The target is a CAT RNA binding domain-containing protein from Lactobacillus.

Target sequence: MLISQVLNNNVILVEDGGKQKIIWGRGIGFKAHAGENYKLKSQDKVFSAISDDDKWLASFKKLSEEVPRKYFELTEKIIQLAREEIDANFDEHLLIPLTDHIFFAVKRYDMGLELSNPMLFDIKRFFHKNTRLVNKLSV

Starting minibinder: MEKVTKEELEKFSDEELREMLKEYFFALLKAFKEMQEEVKERGEKPTLESFEEALDEFLEENSPYFQAVKSELKKRR

This is the structural model for those sequences.
């Protein structure tokens, strides 16, 4: 894998077979440079990247500095299930909002706030024209 | 999620089966919301482990339905 960008000390963007991926592992970005070859280590986790969206990369970098990797692992598992079982083109753009939602739900509860869920509204809007089948089955 | 028999699954189009899989994903998000409400009722707060457990329970409970829909789509290829 070729390092395209170092996002922080623990997170790098790599190119693998014409696709960009995020590798997240302890210290893997430390003293690493773009253009170097990288070999996956057993403790590393791989996340799909949206290579043509600089805003997405900047958002991932920012969120990865605030949110423990385990939250990203949970949401990546959910997205991979959706992609493999429903649609190979299932939108990777959901990784960041879904991770943020779950992490925020854990942290926001300490503040005594009701869960407001603009994330669920956005997800429902994405699938809006597909909810007719659920209504039919739910009646 | 409502139960659908295998005989009923055969009557749905490919597009309808794909819609049912998408609704499965929304049912997972609803299960997360229900878990959060249950934890709140006990005077507790949700943790990462609460979400991980809710996902595992959802998959175990709903996997036969999900696999039946996926299997029907595979038969049609």

Every structure and binding outcome here is computed, not measured.

## Candidate 1

With E16K+E44H, predicted binding is reduced. Binder E16 only grazes target L133, while loop residue E44 forms a backbone hydrogen bond to target Y109. The variant finds no reliable docking position, and neither swap can be singled out.

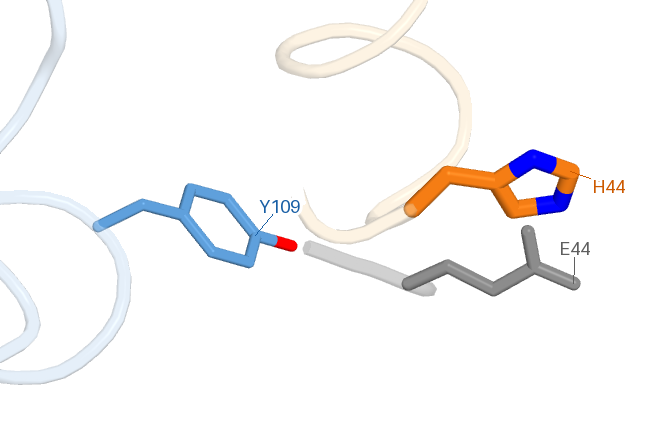
E44H near target Y109, with the old side chain gray, the new one orange and target residues blue. The close-ups each come from a single predicted structure, whose polar contacts are dashed; some don't hold up in repeat predictions, and the text doesn't count them.

## Candidate 2

F51I is predicted to bind worse. On binder helix 3, F51 rests against target I102, A105 and V106; with isoleucine, the pose becomes uncertain. Both are hydrophobic, so the ring's reach and shape probably matter.

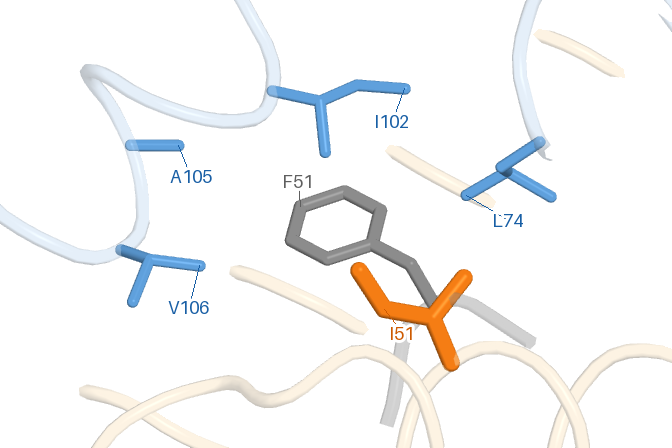
F51I laid onto the earlier pose, with target L74, I102, A105 and V106.

## Candidate 3

K22G+E23R+K40E+K70E is inferior by the score, with no dependable pose. Binder K22 and E23 touch target I86 and V134, while binder K40 and K70 form salt bridges with target E114 and E85. Reversing those charges could turn attraction into repulsion, and glycine may loosen helix 2.

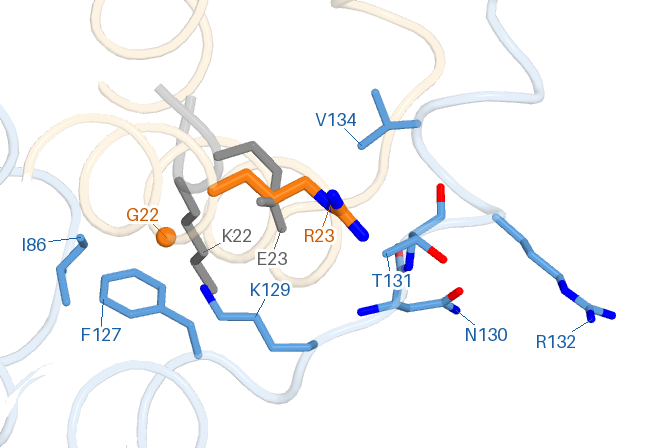
E23R and K22G near target I86, F127 and V134.

## Candidate 4

With L29F, the modelled interface improves greatly. The leucine on binder helix 2 contacts target L120 and I123; phenylalanine keeps I123 and reaches L98, although binder K22 slips away from target I86. The larger ring probably fills a hydrophobic pocket more completely. This becomes the incumbent, the design to beat.

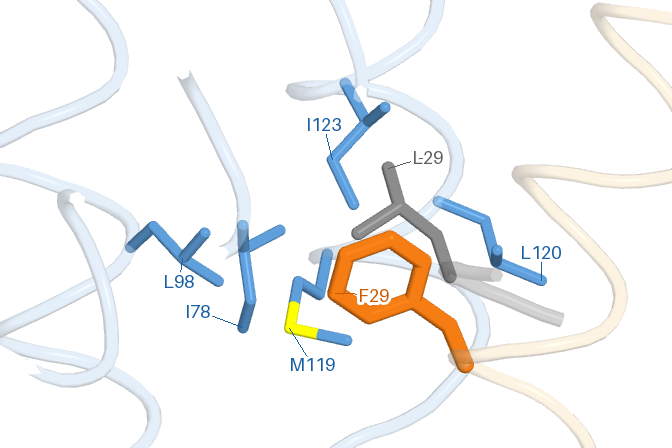
L29F among target I78, L98, M119, L120 and I123.

## Candidate 5

E19Q+K22V+F26L+K33E is predicted to bind better, and all four swaps carry forward. In the incumbent, these helix 2 positions make little steady contact. Now V22 meets target F127 and L133, and L26 lies against target K124, F127 and L137. Binder Q19 merely brushes target L133, and E33 skims target S116 and N117. Aliphatic side chains seem to suit this largely hydrophobic patch, though the credit is shared.

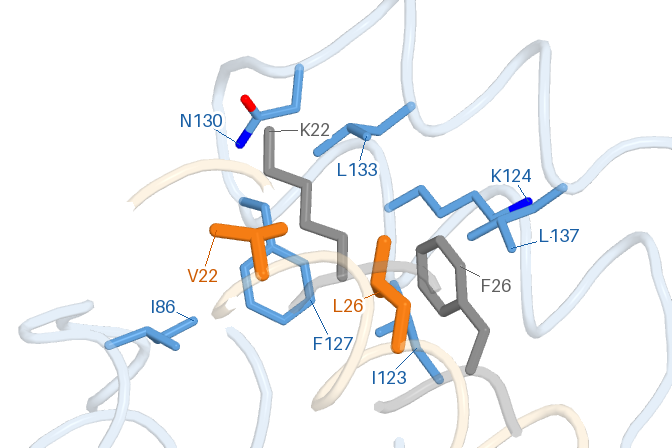
F26L and K22V near target K124, F127, L133 and L137.

## Candidate 6

The reversal E33K reduces predicted binding, so glutamate stays. Lysine trades light contact with target S116 and N117 for packing against E114. Binder F66 gains target I86, while L26 loses target L137. This suggests E33 helped the previous gain, though the contacts do not show clearly why.

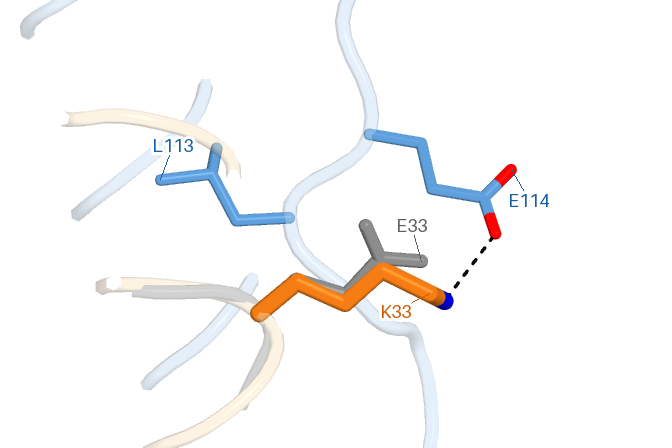
E33K near target L113 and E114, with the old binder laid onto the new pose.

## Candidate 7

L48V+L55F improves predicted binding and becomes the incumbent. On helix 3, F55 keeps leucine's contacts with target L74, K77 and I78 and adds L81, plausibly covering more nonpolar surface. The smaller V48 retains target K70 and Y71 but releases L74, which binder F51 picks up in place of A105. Binder F32 gains target M119 and E33 hydrogen-bonds to the target L120 backbone, while D56 loses its salt bridge to target K77.

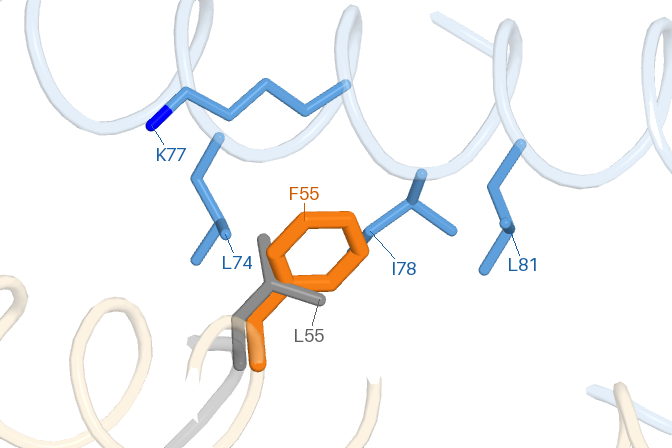
L55F against target L74, K77, I78 and L81.

## Candidate 8

With V48Y+F51T+F55Y+L59N, the modelled interface deteriorates sharply and no convincing pose remains. These binder positions form helix 3's hydrophobic stripe, running from target Y71 past L74 and I102 to L81. Every swap adds a polar group that is probably costly to bury, and T51 also gives up the ring.

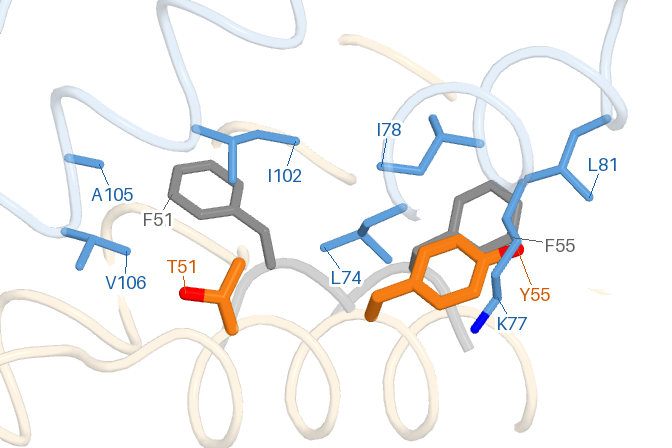
F55Y and F51T near target L74, I78, L81, I102 and V106.

## Candidate 9

F29H+L59I is predicted to bind far worse, and its placement is unresolved. In the incumbent, F29 sits among target I78, L98, M119, L120 and I123, and L59 touches target L81. Polar histidine in that greasy pocket is the likelier culprit, but the swaps are not tested separately.

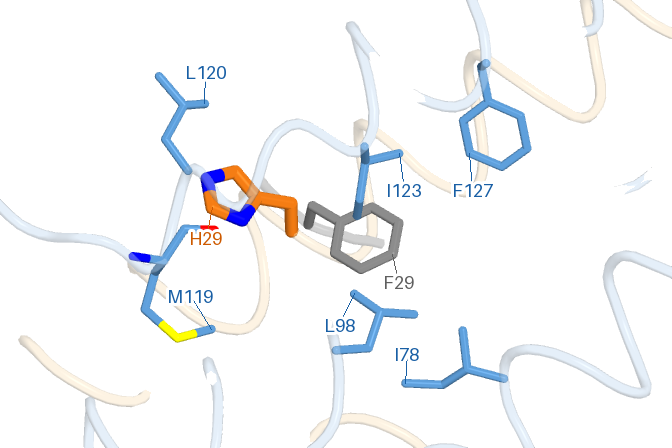
F29H among target I78, L98, M119, L120 and I123.

## Candidate 10

E15A+L21Y+F29M+E33M is far inferior by the score and fails to dock consistently. Binder E15 has no steady partner, but L21 contacts target I86, F29 fills its pocket, and E33 hydrogen-bonds to the backbone of target M119 and L120. Methionine offers neither the flat ring nor the carboxylate, so either loss could contribute.

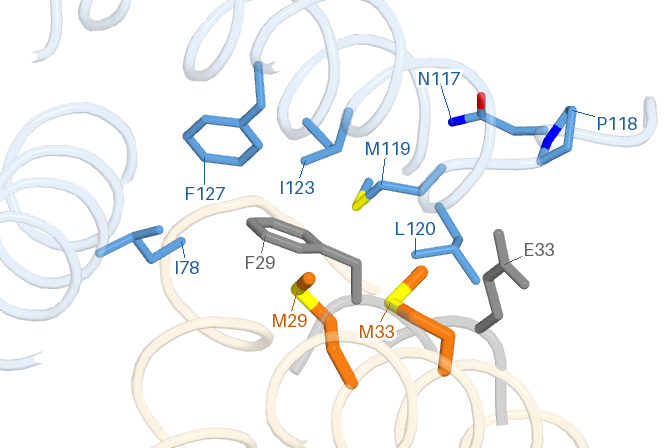
F29M and E33M laid onto the earlier pose, with target I78, M119, L120 and I123.

## Candidate 11

For F51R+E52D, predicted binding is greatly reduced, again without a trustworthy pose. Binder E52 only grazes target K70 and L74, whereas F51 nestles among target L74, I102, V106 and M119. Burying arginine's charge there is the more plausible problem.

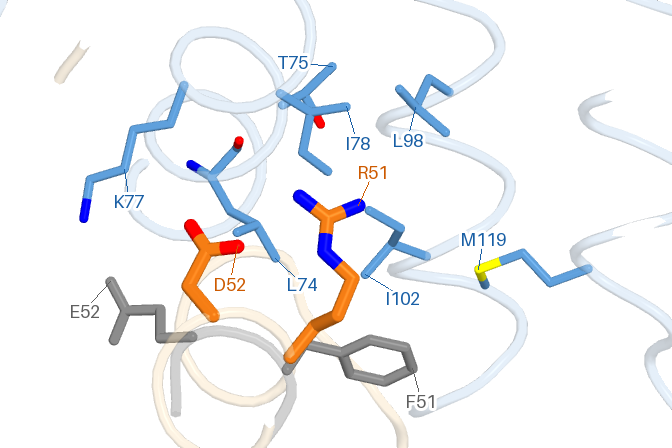
F51R and E52D laid onto the earlier pose, with target L74, I102 and M119.

## Candidate 12

K30Q+E34N+K40V+V48I is superior by the score and takes over as incumbent. Binder Q30 and V40 firm up faint contacts with target L120 and Y109 respectively, while N34, like the glutamate before it, has no steady partner. I48 adds target L74 to K70 and Y71. Binder F51 loses target L74, and E33 loses its bond to the target L120 backbone. Closer packing at the edges may explain the gain.

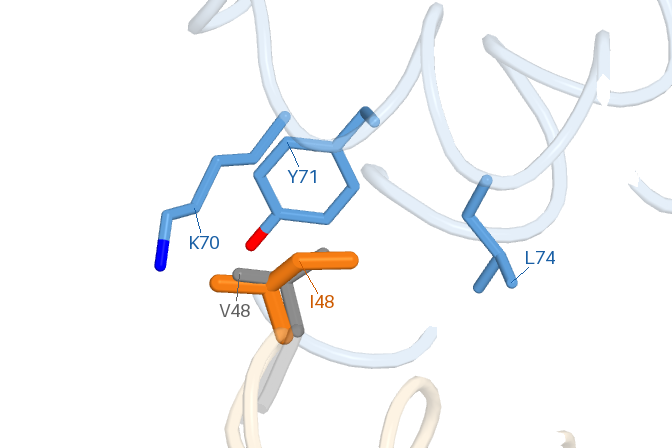
V48I beside target K70, Y71 and L74.

## Candidate 13

E15R+E23D+E33K+F58Y leaves predicted binding essentially unchanged, and the incumbent stays. Binder position 15 remains unengaged, and 58 still just brushes target L81. D23 loses target L137, and K33 gives up target P118 and the hydrogen bond to M119, while binder F25 gains target F90. E33K hurt on its own earlier, so its cost apparently depends on context.

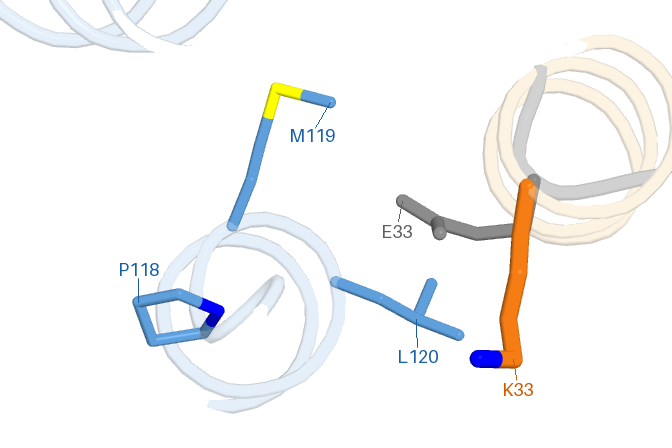
E33K near target P118, M119 and L120.

## Candidate 14

E10K+A27S+I48V+S50H is predicted to bind about equally well and is not kept. Binder positions 10, 27 and 50 make no steady contact before or after. V48 lets go of target L74 and binder F51 takes it up, so these neighbors may cover for each other.

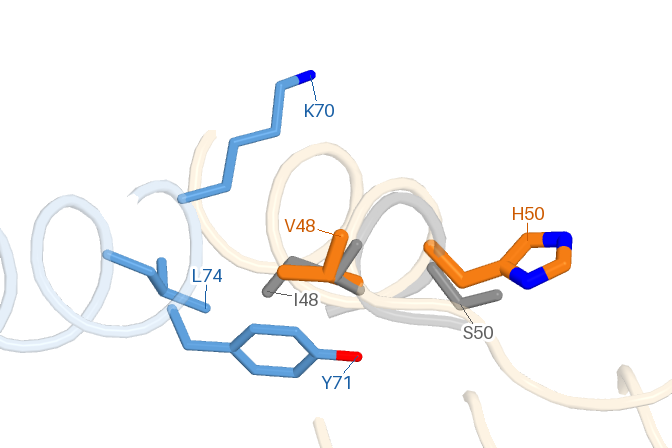
I48V and S50H near target K70, Y71 and L74.

## Candidate 15

With F25Y+E33Y+F51Y+K70Q, the modelled interface deteriorates. Binder Y25 keeps most of phenylalanine's packing and hydrogen-bonds to the target I78 backbone, and Y51 adds target L74 to I102 and V106. However, Y33 loses the bond to target M119, Q70 exchanges a salt bridge with target E85 for a backbone hydrogen bond, and F29 loses target L120. The new contacts may not repay these losses and the burial of hydroxyls.

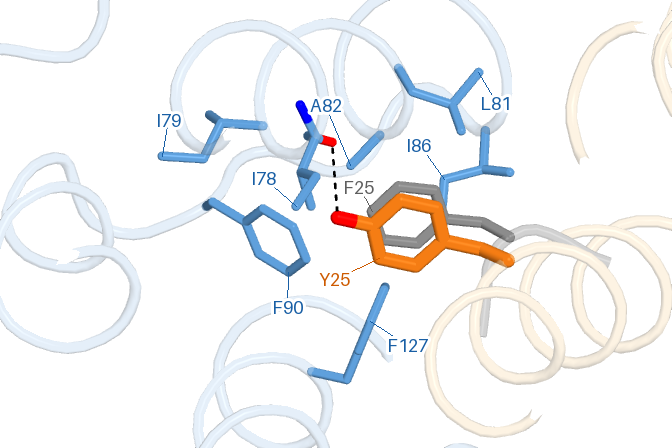
F25Y among target I78, L81, A82, I86, F90 and F127.

## Candidate 16

F25R+I48L+F55Y+K70L is predicted to bind much worse. Binder R25 abandons phenylalanine's packing on target I78, L81, A82, I86 and F127 for a hydrogen bond to the I79 backbone and a salt bridge with D91. L48 loses target L74, while Y55 keeps its partners. Binder L70 touches target A82 and E85 but cannot form a salt bridge, and binder E49 loses its own with target K70. The polar gains probably cannot replace the hydrophobic packing.

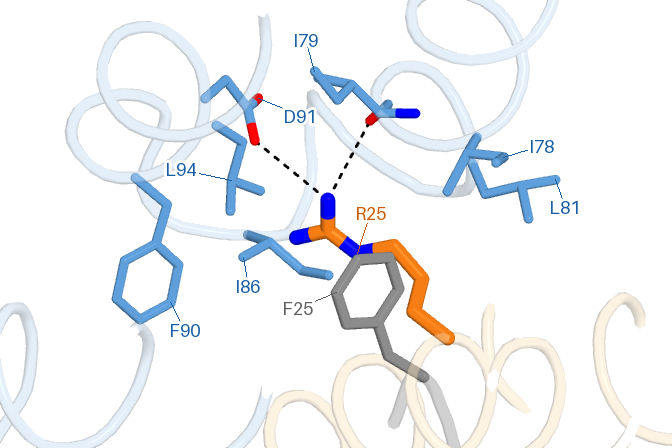
F25R near target I78, I79, I86, F90 and D91.

## What the target favors

The best design is candidate 12, predicted to bind far better than the start. It carries E19Q+K22V+F26L+L29F+K30Q+K33E+E34N+K40V+L48I+L55F.

Final sequence: MEKVTKEELEKFSDEELRQMLVEYFLALFQAFENMQEEVVERGEKPTIESFEEAFDEFLEENSPYFQAVKSELKKRR

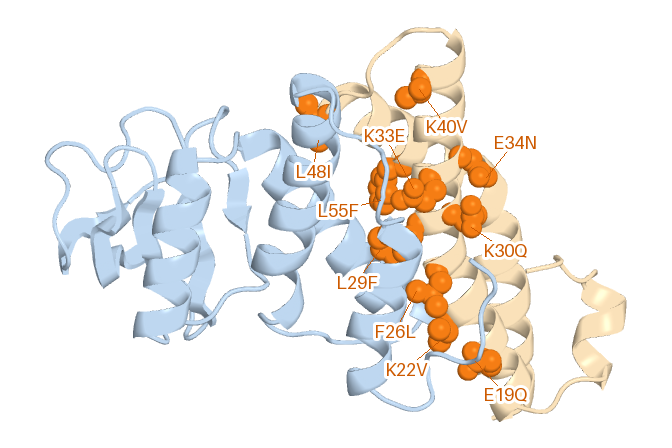
The final complex, target pale blue and binder pale orange, with side chains that differ from the start as orange spheres.

The predictions favor a hydrophobic face on binder helices 2 and 3, built around phenylalanines. F29 fills the pocket by target L98 and I123, F51 covers target I102 and V106, F25 spans target I78 to F127, and F55 lies along target L74 to L81. Single swaps support the rings at 29 and 51; the evidence for 25 and 55 comes from combinations.

Around this core, they favor aliphatic side chains at binder positions 21, 22, 26, 40, 48 and 59, with valine or isoleucine acceptable at 48. At the rim, binder K70 pairs with target E85, and E33 bonds to the target M119 backbone, though its value depends on context.

Avoid shrinking the core rings or putting charged or polar groups in their place. Even when such designs gain hydrogen bonds or salt bridges, they are predicted to bind worse.